# Nanobody mutations at the β-sheet face of an archaeal TATA-box-binding protein

The site on this archaeal TATA-box-binding protein poses a problem of mixed chemistry. Its strands expose hydrophobic side chains among polar and basic ones, while the chain ends in a strongly acidic tail. A binder has to cover nonpolar surface without burying charges that lack a partner.

Target sequence: MPRPKPHTKIENVVASVILNQRLDLDEIAATMPNVEFDPEQFPGLVYRLKKPKTATLIFNSGKMVCTGAKSEKEAKRAVHKIVKNIKEAGIEITGKPIIVVQNIVASASLGAELNLELAAMKLENTLYEPEQFPGLIYRMRDPKVVILLFGSGKLVITGAKFEPQIDEAAEKVMERLLELGVMRIPEGEDWETVEEPSKKRQPVKREQEEEEDEEDEDEE

Starting nanobody (VHH): QVQLQESGGGLVQAGGSLRLSCAASGTTFRFPIMGWYRQAPGKEREFVATIVLDDIIEYADSVKGRFTISRDNAKNTVYLQMNSLKPEDTAVYYCAVSRSARRPVEYWGQGTQVTVSS

A model of the two together, with the target as the first chain:
């Protein structure tokens, strides 16, 4: 039975960083442009990059959190660029950063509307309280992610630690929703006989680097 | 819409303990940056504690050793355990969260009063 694959897009990657070296944040703030550090207000230094467009918190311990990347590779590039820039400013860094992706937030589209009330009755591990939140909250066990389902067929997938889990989760939830009869297949279509393969997104796309705004439904 | 609901404030004798909680609603997404701030009468709001991801924890010097911050990601909730309370800890306590390192505070709670009597 051919059916379209969901379109997925990574919206945000949150990565932790361990440098195994203490950092003098006052020295970094005094030496480098484009950083913010006010320890009376917050103990971390904010380091912003434009390319890749990211923001990274840096603590005295050498631990960091990088947010805003659109791929695992982009998060790693951002961290390495920050370390390089600090070194080029004359600040000693001898350690190699250990970078771990902690959370991937992605959006997806199933290409069909969903009956959320019916889905809430048939799909396990869900919460649907439309007076408080218009989406159906689904907690998938494998991969371990939380998916927000909207009546439009749009999804938000959160909690993934590896990029392939995004496609896996989207495909699994789509298959389950089709099995439960809660998707409205477009009229006049037979996804079993004439269905085209789902479109695939390339792994990394960074066409609009100037924007800093994020959707309220994105997580970091 | 992200909303923050603080609880656990109140009146306590010096030397006592309180545990503050703050649950984030309007999203199931985990906030990488969570923290607590306080504002005493006549003073500016000041930093108390932050927990970034699960293991980057920082405290203001005035509370280090007495206060412990923690989080429960499944409940999207941050906690502040306050031990050995002093009259100087009297303040309105605010939780704060952020999705981005660009701004360490993106959303503020409404605040909960903590009063420590001598």
């Amino acid at each position: 039975m051919p059916r379209p694959k969901p379109h997925t897009k990574i919206e945000n990657v949150v990565a932790s960083v361990i440098l195994n070296q203490r950092l003098d944040l006052d020295e970094i703030a005094a030496t480098m442009p484009n950083v913010e550090f006010d320890p009376e207000q917050f103990p971390g230094l904010v380091y912003r990059l434009k390319k890749p467009k990211t923001a990274t918190l840096i603590f005295n311990s050498g631990k960091m959190v990088c947010t805003g990347a659109k791929s695992e590779k982009e998060a790693k590039r951002a961290v390495h660029k920050i370390v390089k820039n600090i070194k080029e400013a004359g600040i000693e860094i001898t350690g190699k950063p250990i970078i771990v992706v902690q959370n991937i937030v992605a959006s997806a589209s199933l290409g069909a509307e969903l009956n959320l009330e019916l889905a809430a009755m048939k799909l396990e591990n869900t919460l649907y309280e439309p007076e408080q939140f218009p989406g159906l909250i689904y907690r998938m066990r494998d991969p371990k992610v939380v998916i927000l389902l909207f009546g439009s067929g749009k999804l938000v997938i959160t909690g993934a630690k590896f990029e392939p889990q995004i496609d896996e989760a989207a495909e699994k939830v789509m298959e389950r929703l089709l099995e439960l009869g809660v998707m409205r297949i477009p009229e006049g279509e037979d996804w079993e006989t004439v269905e085209e393969p789902s479109k695939k997104r390339q792994p990394v796309k960074r066409e609009q680097e100037e924007e800093e705004d994020e959707e309220d439904e994105d997580e970091e | 819409q992200v909303q923050l609901q603080e609880s656990g404030g109140g009146l306590v004798q010096a030397g006592g303990s309180l545990r503050l909680s703050c649950a984030a609603s309007g999203t199931t997404f985990r906030f990488p940056i969570m923290g607590w701030y306080r504002q005493a009468p006549g003073k500016e709001r000041e930093f108390v504690a932050t927990i970034v991801l699960d293991d980057i924890i920082e405290y203001a010097d005035s509370v280090k050793g007495r206060f412990t911050i923690s989080r429960d990601n499944a409940k999207n909730t941050v906690y502040l355990q306050m031990n050995s309370l002093k009259p100087e800890d009297t303040a309105v306590y605010y939780c704060a969260v952020s999705r981005s390192a660009r701004r360490p505070v993106e959303y503020w709670g409404q605040g909960t009063q903590v009063t420590v009597s001598s």

All structures and binding effects described here come from computation rather than experiment. Numbering is sequential along each chain and follows no antibody scheme. Mutations are always in the binder, and each variant is built on and compared with the current lead. At first this is the starting nanobody, which has no reliably predicted pose.

## The binder's CDR2 and CDR3 loops

The variant combining I56S in CDR2 with R99V and S100T in CDR3 comes out behind in the prediction. It trades a hydrophobic side chain for a small polar one, removes a positive charge and adds β-branching to CDR3. Neither design docks reliably, so contacts cannot explain the loss.

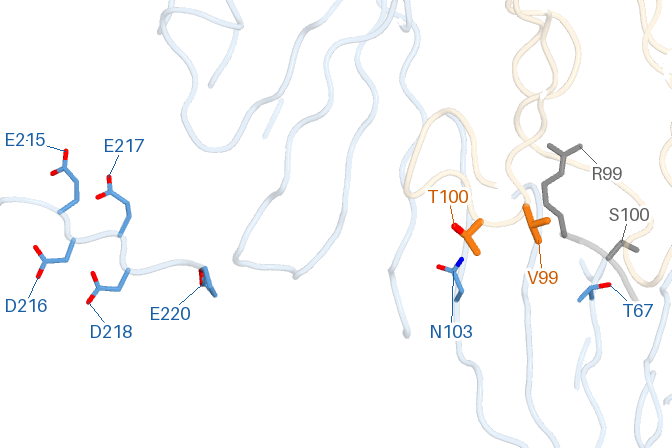
R99V and S100T, with old side chains in gray, new ones in orange, and target residues including Thr67, Asn103 and Asp216 in blue. The close-ups each come from a single predicted structure, whose polar contacts are dashed; only those that persist from model to model count as bonds in the text.

L53Y with R99E leaves the prediction about level. CDR2 gains an aromatic ring and a CDR3 charge is reversed, but the binder's placement remains uncertain.

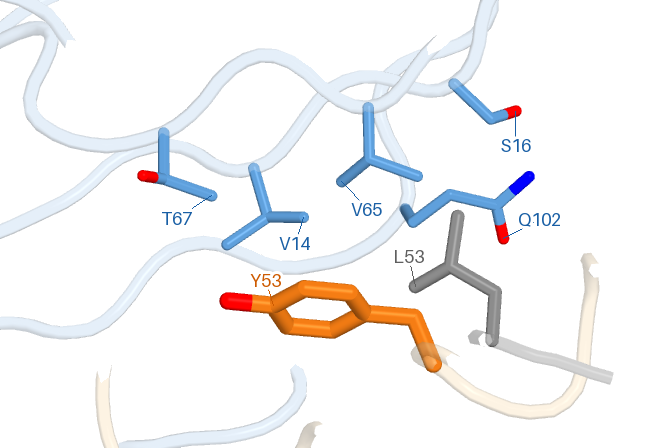
L53Y, shown with target Val14, Ser16, Val65, Thr67 and Gln102.

T50R and R102A together put the design behind in the prediction. The pair adds an arginine to CDR2 and takes one from CDR3, preserving net charge. No dependable pose shows which change matters.

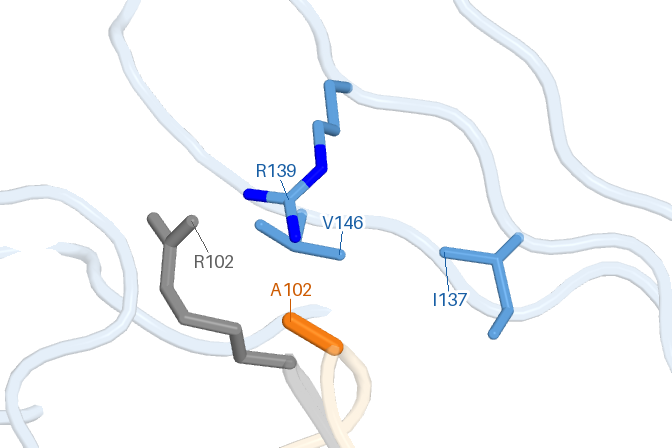
R102A with target Ile137, Arg139 and Val146, the old binder overlaid on the new pose.

With S100Y, R102Y and P104I, the predicted result is essentially unchanged. Two aromatic rings and an isoleucine make CDR3 more hydrophobic and remove a proline's backbone constraint, yet no defined binding mode emerges.

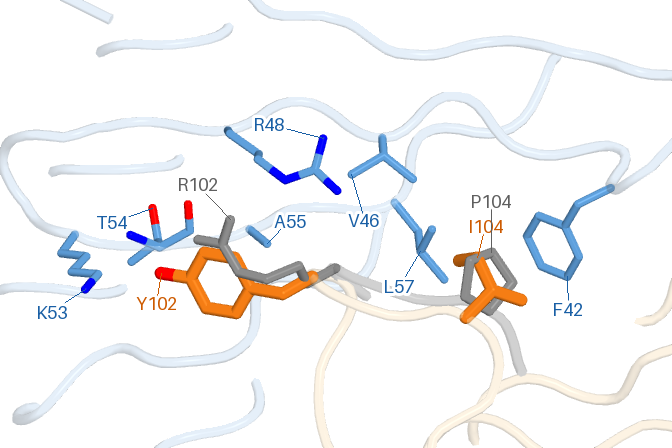
R102Y and P104I, with target residues including Phe42, Val46, Arg48 and Leu57.

Pairing I56Y with A101S gives a variant that comes out behind in the prediction. Each loop gains a hydroxyl group, in CDR2 on a bulky ring. The pose is again unresolved, leaving the cause open.

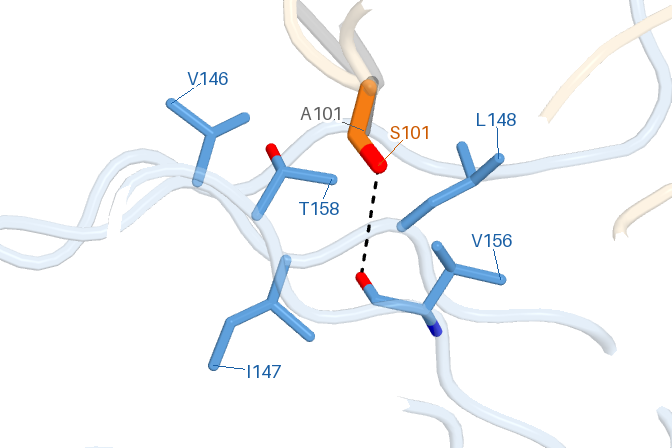
A101S with target residues including Val146, Leu148 and Thr158, the old binder overlaid on the new pose.

A101E alone also falls behind in the prediction. A methyl group in CDR3 gives way to a longer, negatively charged side chain. Either size or charge could be responsible, and there are no trustworthy contacts to distinguish them.

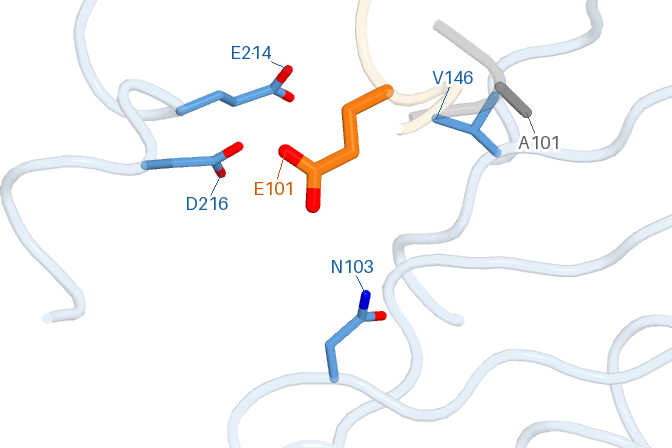
A101E with target Asn103, Val146, Glu214 and Asp216, the old binder overlaid on the new pose.

## The binder's CDR1 and CDR3 loops

I33L in CDR1 finishes roughly even with the current lead in the prediction. Moving the side chain's branch point preserves its size and hydrophobicity, and the docking stays uncertain. The starting sequence is still the current lead.

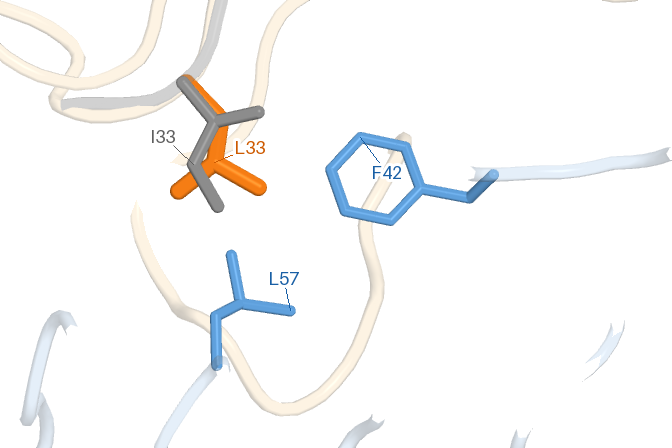
I33L, shown with target Phe42 and Leu57.

The variant carrying F29L in CDR1 and S100R in CDR3 comes out far ahead in the prediction. A well-defined pose now appears, in which binder Leu29 rests against target Thr158 on a strand and binder Arg100 lies against Glu219 in the target's tail. A positive side chain plausibly suits that acidic segment, although the two mutations are not tested separately. Both are carried forward in the current lead.

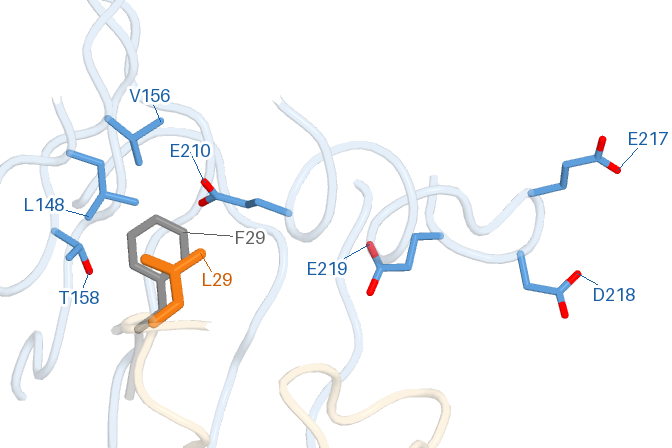
F29L, with target residues including Leu148, Val156 and Thr158.

R102N comes out behind in the prediction. Binder Arg102 lies against target Arg48 and Ala55 and reaches the tail, touching Asp218 and Glu219 and hydrogen-bonding to the Asp218 backbone. The shorter, neutral asparagine keeps only the contacts with Arg48 and Ala55, and binder Pro104 also loses target Leu57. Arginine's reach and charge probably help it link sheet and tail in this design.

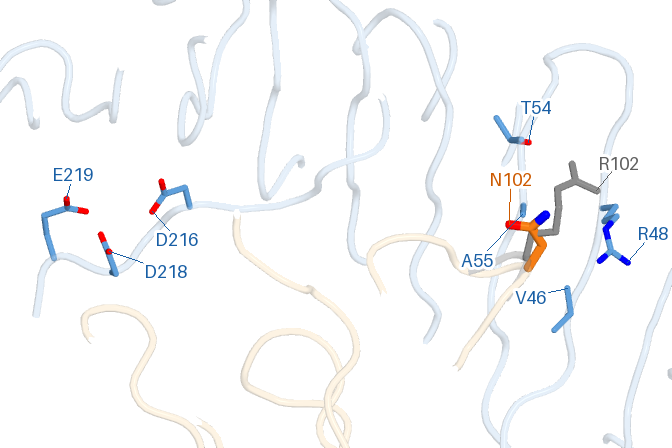
R102N, with target residues including Arg48, Ala55, Asp218 and Glu219.

## Around target Phe59 and Lys63

D55L in CDR2 places the variant behind the current lead in the prediction. Leucine retains the backbone hydrogen bond that Asp55 makes to target Lys63 and adds packing against that lysine and target Ile18. Binder Thr28 also gains target Leu148. The added contacts may fail to repay the loss of a negative charge beside the lysine.

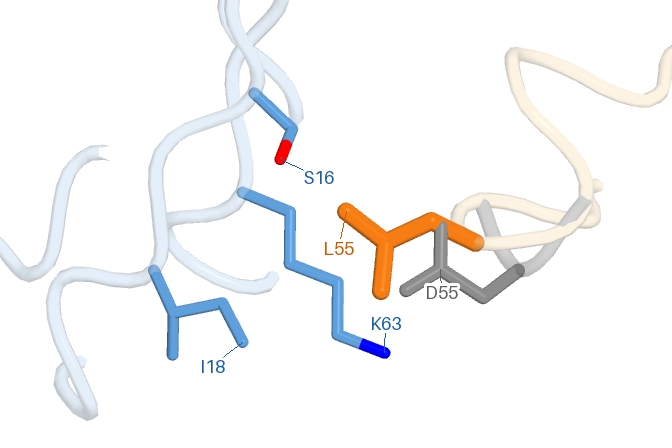
D55L, shown with target Ser16, Ile18 and Lys63.

Together, I56L, R102L and E106Q come out far behind in the prediction. In the current lead, binder Ile56 sits against target Phe59 and Lys63, binder Arg102 spans sheet and tail, and binder Glu106 has no consistent partner. The variant no longer docks reliably at all. Losing Arg102 may contribute, as R102N suggests, but its share cannot be separated from the others.

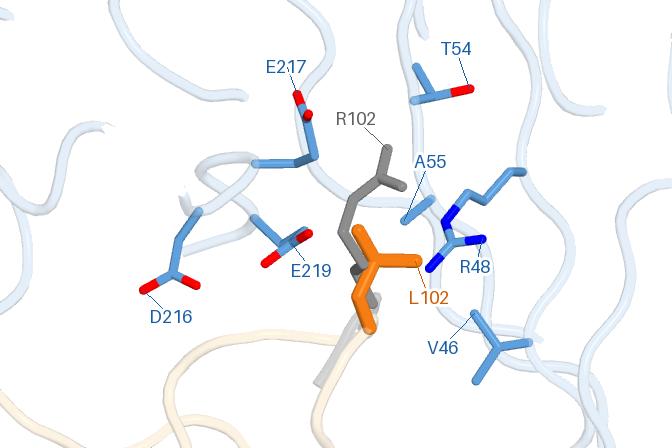
R102L, with target residues including Arg48, Ala55, Asp216 and Glu219.

The single CDR2 mutation V52I ends up behind in the prediction. Valine and isoleucine both contact target Phe59 and Val65, but their surroundings differ. Binder Thr50 and Glu58 lose target Pro43, binder Leu53 exchanges target Ser16 for Val14, and binder Ile56 gains target Val65. Binder Glu44 also approaches the like-charged target Glu40. One extra carbon appears enough to disturb a close fit.

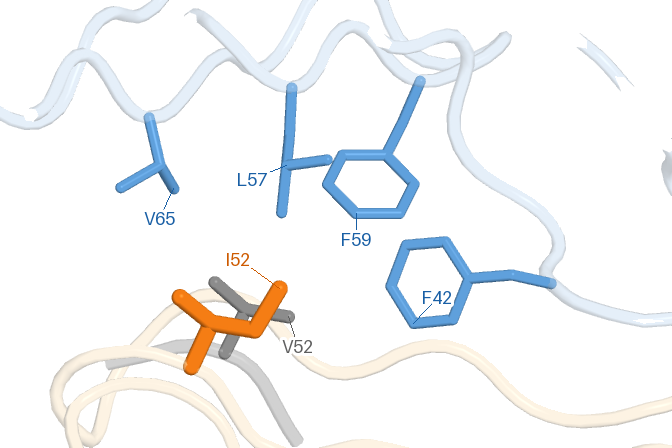
V52I, shown with target Phe42, Leu57, Phe59 and Val65.

## Around target Phe133 and Leu148

L29F, R99K and Y107F together make little difference to the prediction. Binder Phe29 only grazes target Val105, whereas leucine rests on target Thr158. Binder Lys99 brushes target Thr67, as arginine does, and also Glu214. Neither aromatic residue at binder position 107 engages the target consistently. These mutations are not retained.

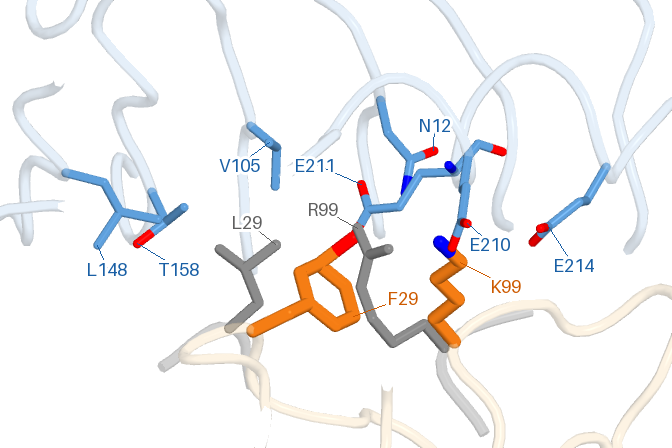
L29F and R99K, with target residues including Val105, Leu148, Thr158 and Glu214.

G26I in CDR1 moves the design ahead in the prediction. Glycine scarcely reaches target Phe133, whereas isoleucine supplies a hydrophobic side chain that packs against this loop residue. Elsewhere, binder Thr28 gains target Leu148 and binder Asp55 forms a salt bridge with target Lys63, while binder Leu29 and Pro104 lose target Thr158 and Leu57, respectively. Covering the aromatic ring is a likely source of the gain, possibly helped by these adjustments. Ile26 joins the current lead.

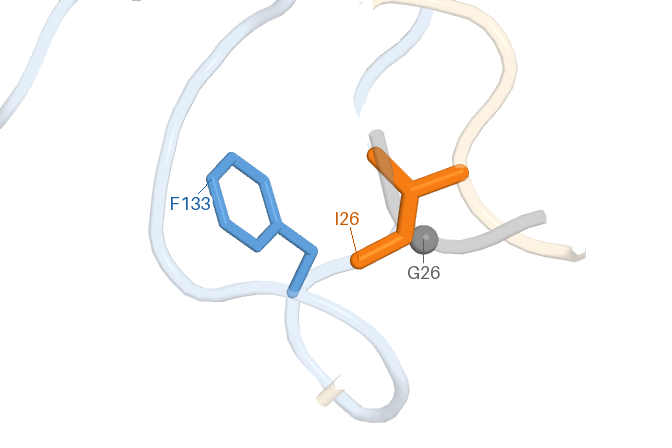
G26I with target Phe133, the old binder overlaid on the new pose.

The combination of T27N, L29F and E58S comes out ahead in the prediction. Binder Asn27 makes a backbone hydrogen bond to target Arg139, which threonine only skims. Binder Phe29 packs against target Leu148, whereas Leu29 has no stable partner in this background. In CDR2, Ser58 keeps the glutamate's contact with target Pro43 but not with Phe59. Binder Asp55 loses its backbone hydrogen bond to target Lys63, and binder Arg100 loses contact with target Asp218.

Closer engagement of CDR1 may outweigh these losses, but no single mutation can be credited, and L29F also appears in an earlier variant that comes out level. All three pass into the current lead.

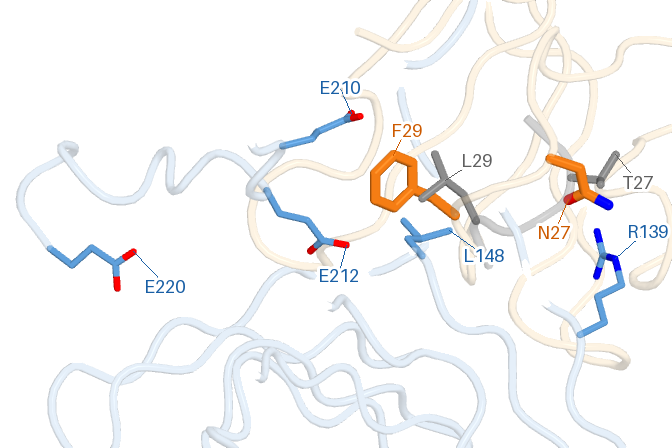
L29F and T27N, with target residues including Arg139 and Leu148.

## Across the target's sheet and flanking loops

T28R with T50S lands far behind in the prediction. Binder Thr28 fits against target Phe133, Ile137 and Leu148, of which arginine retains only Phe133. Binder Thr50 packs against target Phe42 and Pro43, which serine, lacking the methyl group, hardly reaches. The pose shifts, and binder Arg102 loses its packing on target Arg48. A long charged residue in a hydrophobic patch and a missing methyl group are both plausible causes.

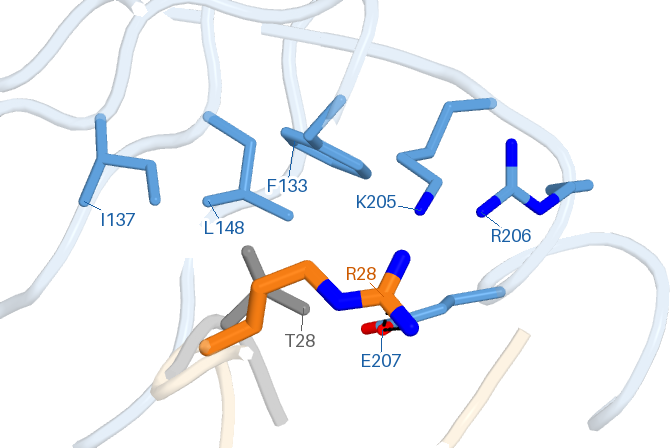
T28R, with target residues including Phe133, Ile137 and Leu148.

A101S, now on its own, comes out about level in the prediction. Like alanine, serine sits against target Ala55, Thr56, Leu57 and Thr67 and makes a backbone hydrogen bond to Thr67. It adds a hydrogen bond to the backbone of target Val65, which may merely offset the cost of taking its hydroxyl out of water. The current lead keeps Ala101.

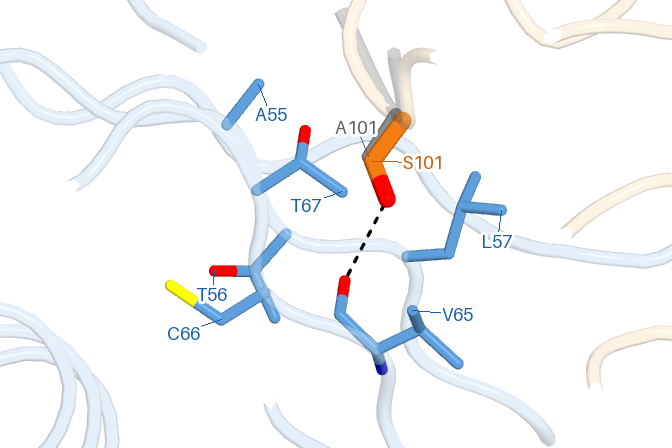
A101S, with target residues including Ala55, Leu57, Val65 and Thr67.

## The interface as a whole

The best design carries G26I, T27N, E58S and S100R, with position 29 back at its original phenylalanine. It comes out far ahead of the starting nanobody in the prediction, and its interface is modelled with confidence.

Final sequence: QVQLQESGGGLVQAGGSLRLSCAASINTFRFPIMGWYRQAPGKEREFVATIVLDDIISYADSVKGRFTISRDNAKNTVYLQMNSLKPEDTAVYYCAVSRRARRPVEYWGQGTQVTVSS

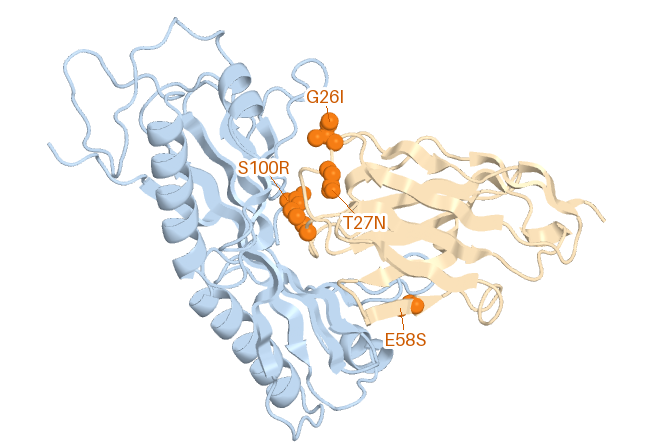
The final complex, with the target in pale blue, the binder in pale orange, and side chains that differ from the start as orange spheres.

The predictions favor closely fitted, largely nonpolar packing across the sheet and its flanking loops. In CDR1, hydrophobic Ile26, compact Thr28 and aromatic Phe29 together cover target Phe133, Ile137 and Leu148, while binder Asn27 bonds through its backbone to target Arg139. Binder Ile33, Phe47, Thr50, Ser58 and Pro104 gather around target Phe42 and Pro43. The aliphatic CDR2 residues Val52, Leu53 and Ile56 cover target Phe59 and Val65, and a small residue at binder position 101, alanine or serine, fits beside target Thr67.

Among charged residues, the predictions favor binder Asp55 opposite target Lys63, and an arginine-rich CDR3. In the final model, binder Arg99 contacts Glu212 in the target's tail and binder Arg100 forms a salt bridge with target Asp216. Tail partners change between models, suggesting a general attraction more than fixed pairs. Binder Arg102 ends up against target Ala55 and Arg48, with a backbone hydrogen bond to the latter despite their like charges.

The predictions argue against enlarging binder Val52 to isoleucine, replacing Asp55 with leucine, shortening Arg102 to asparagine, or combining arginine at position 28 with serine at 50. Glutamate at 101 is also disfavored, although it is tested only in the starting background. On this target, an added contact alone does not ensure better predicted binding.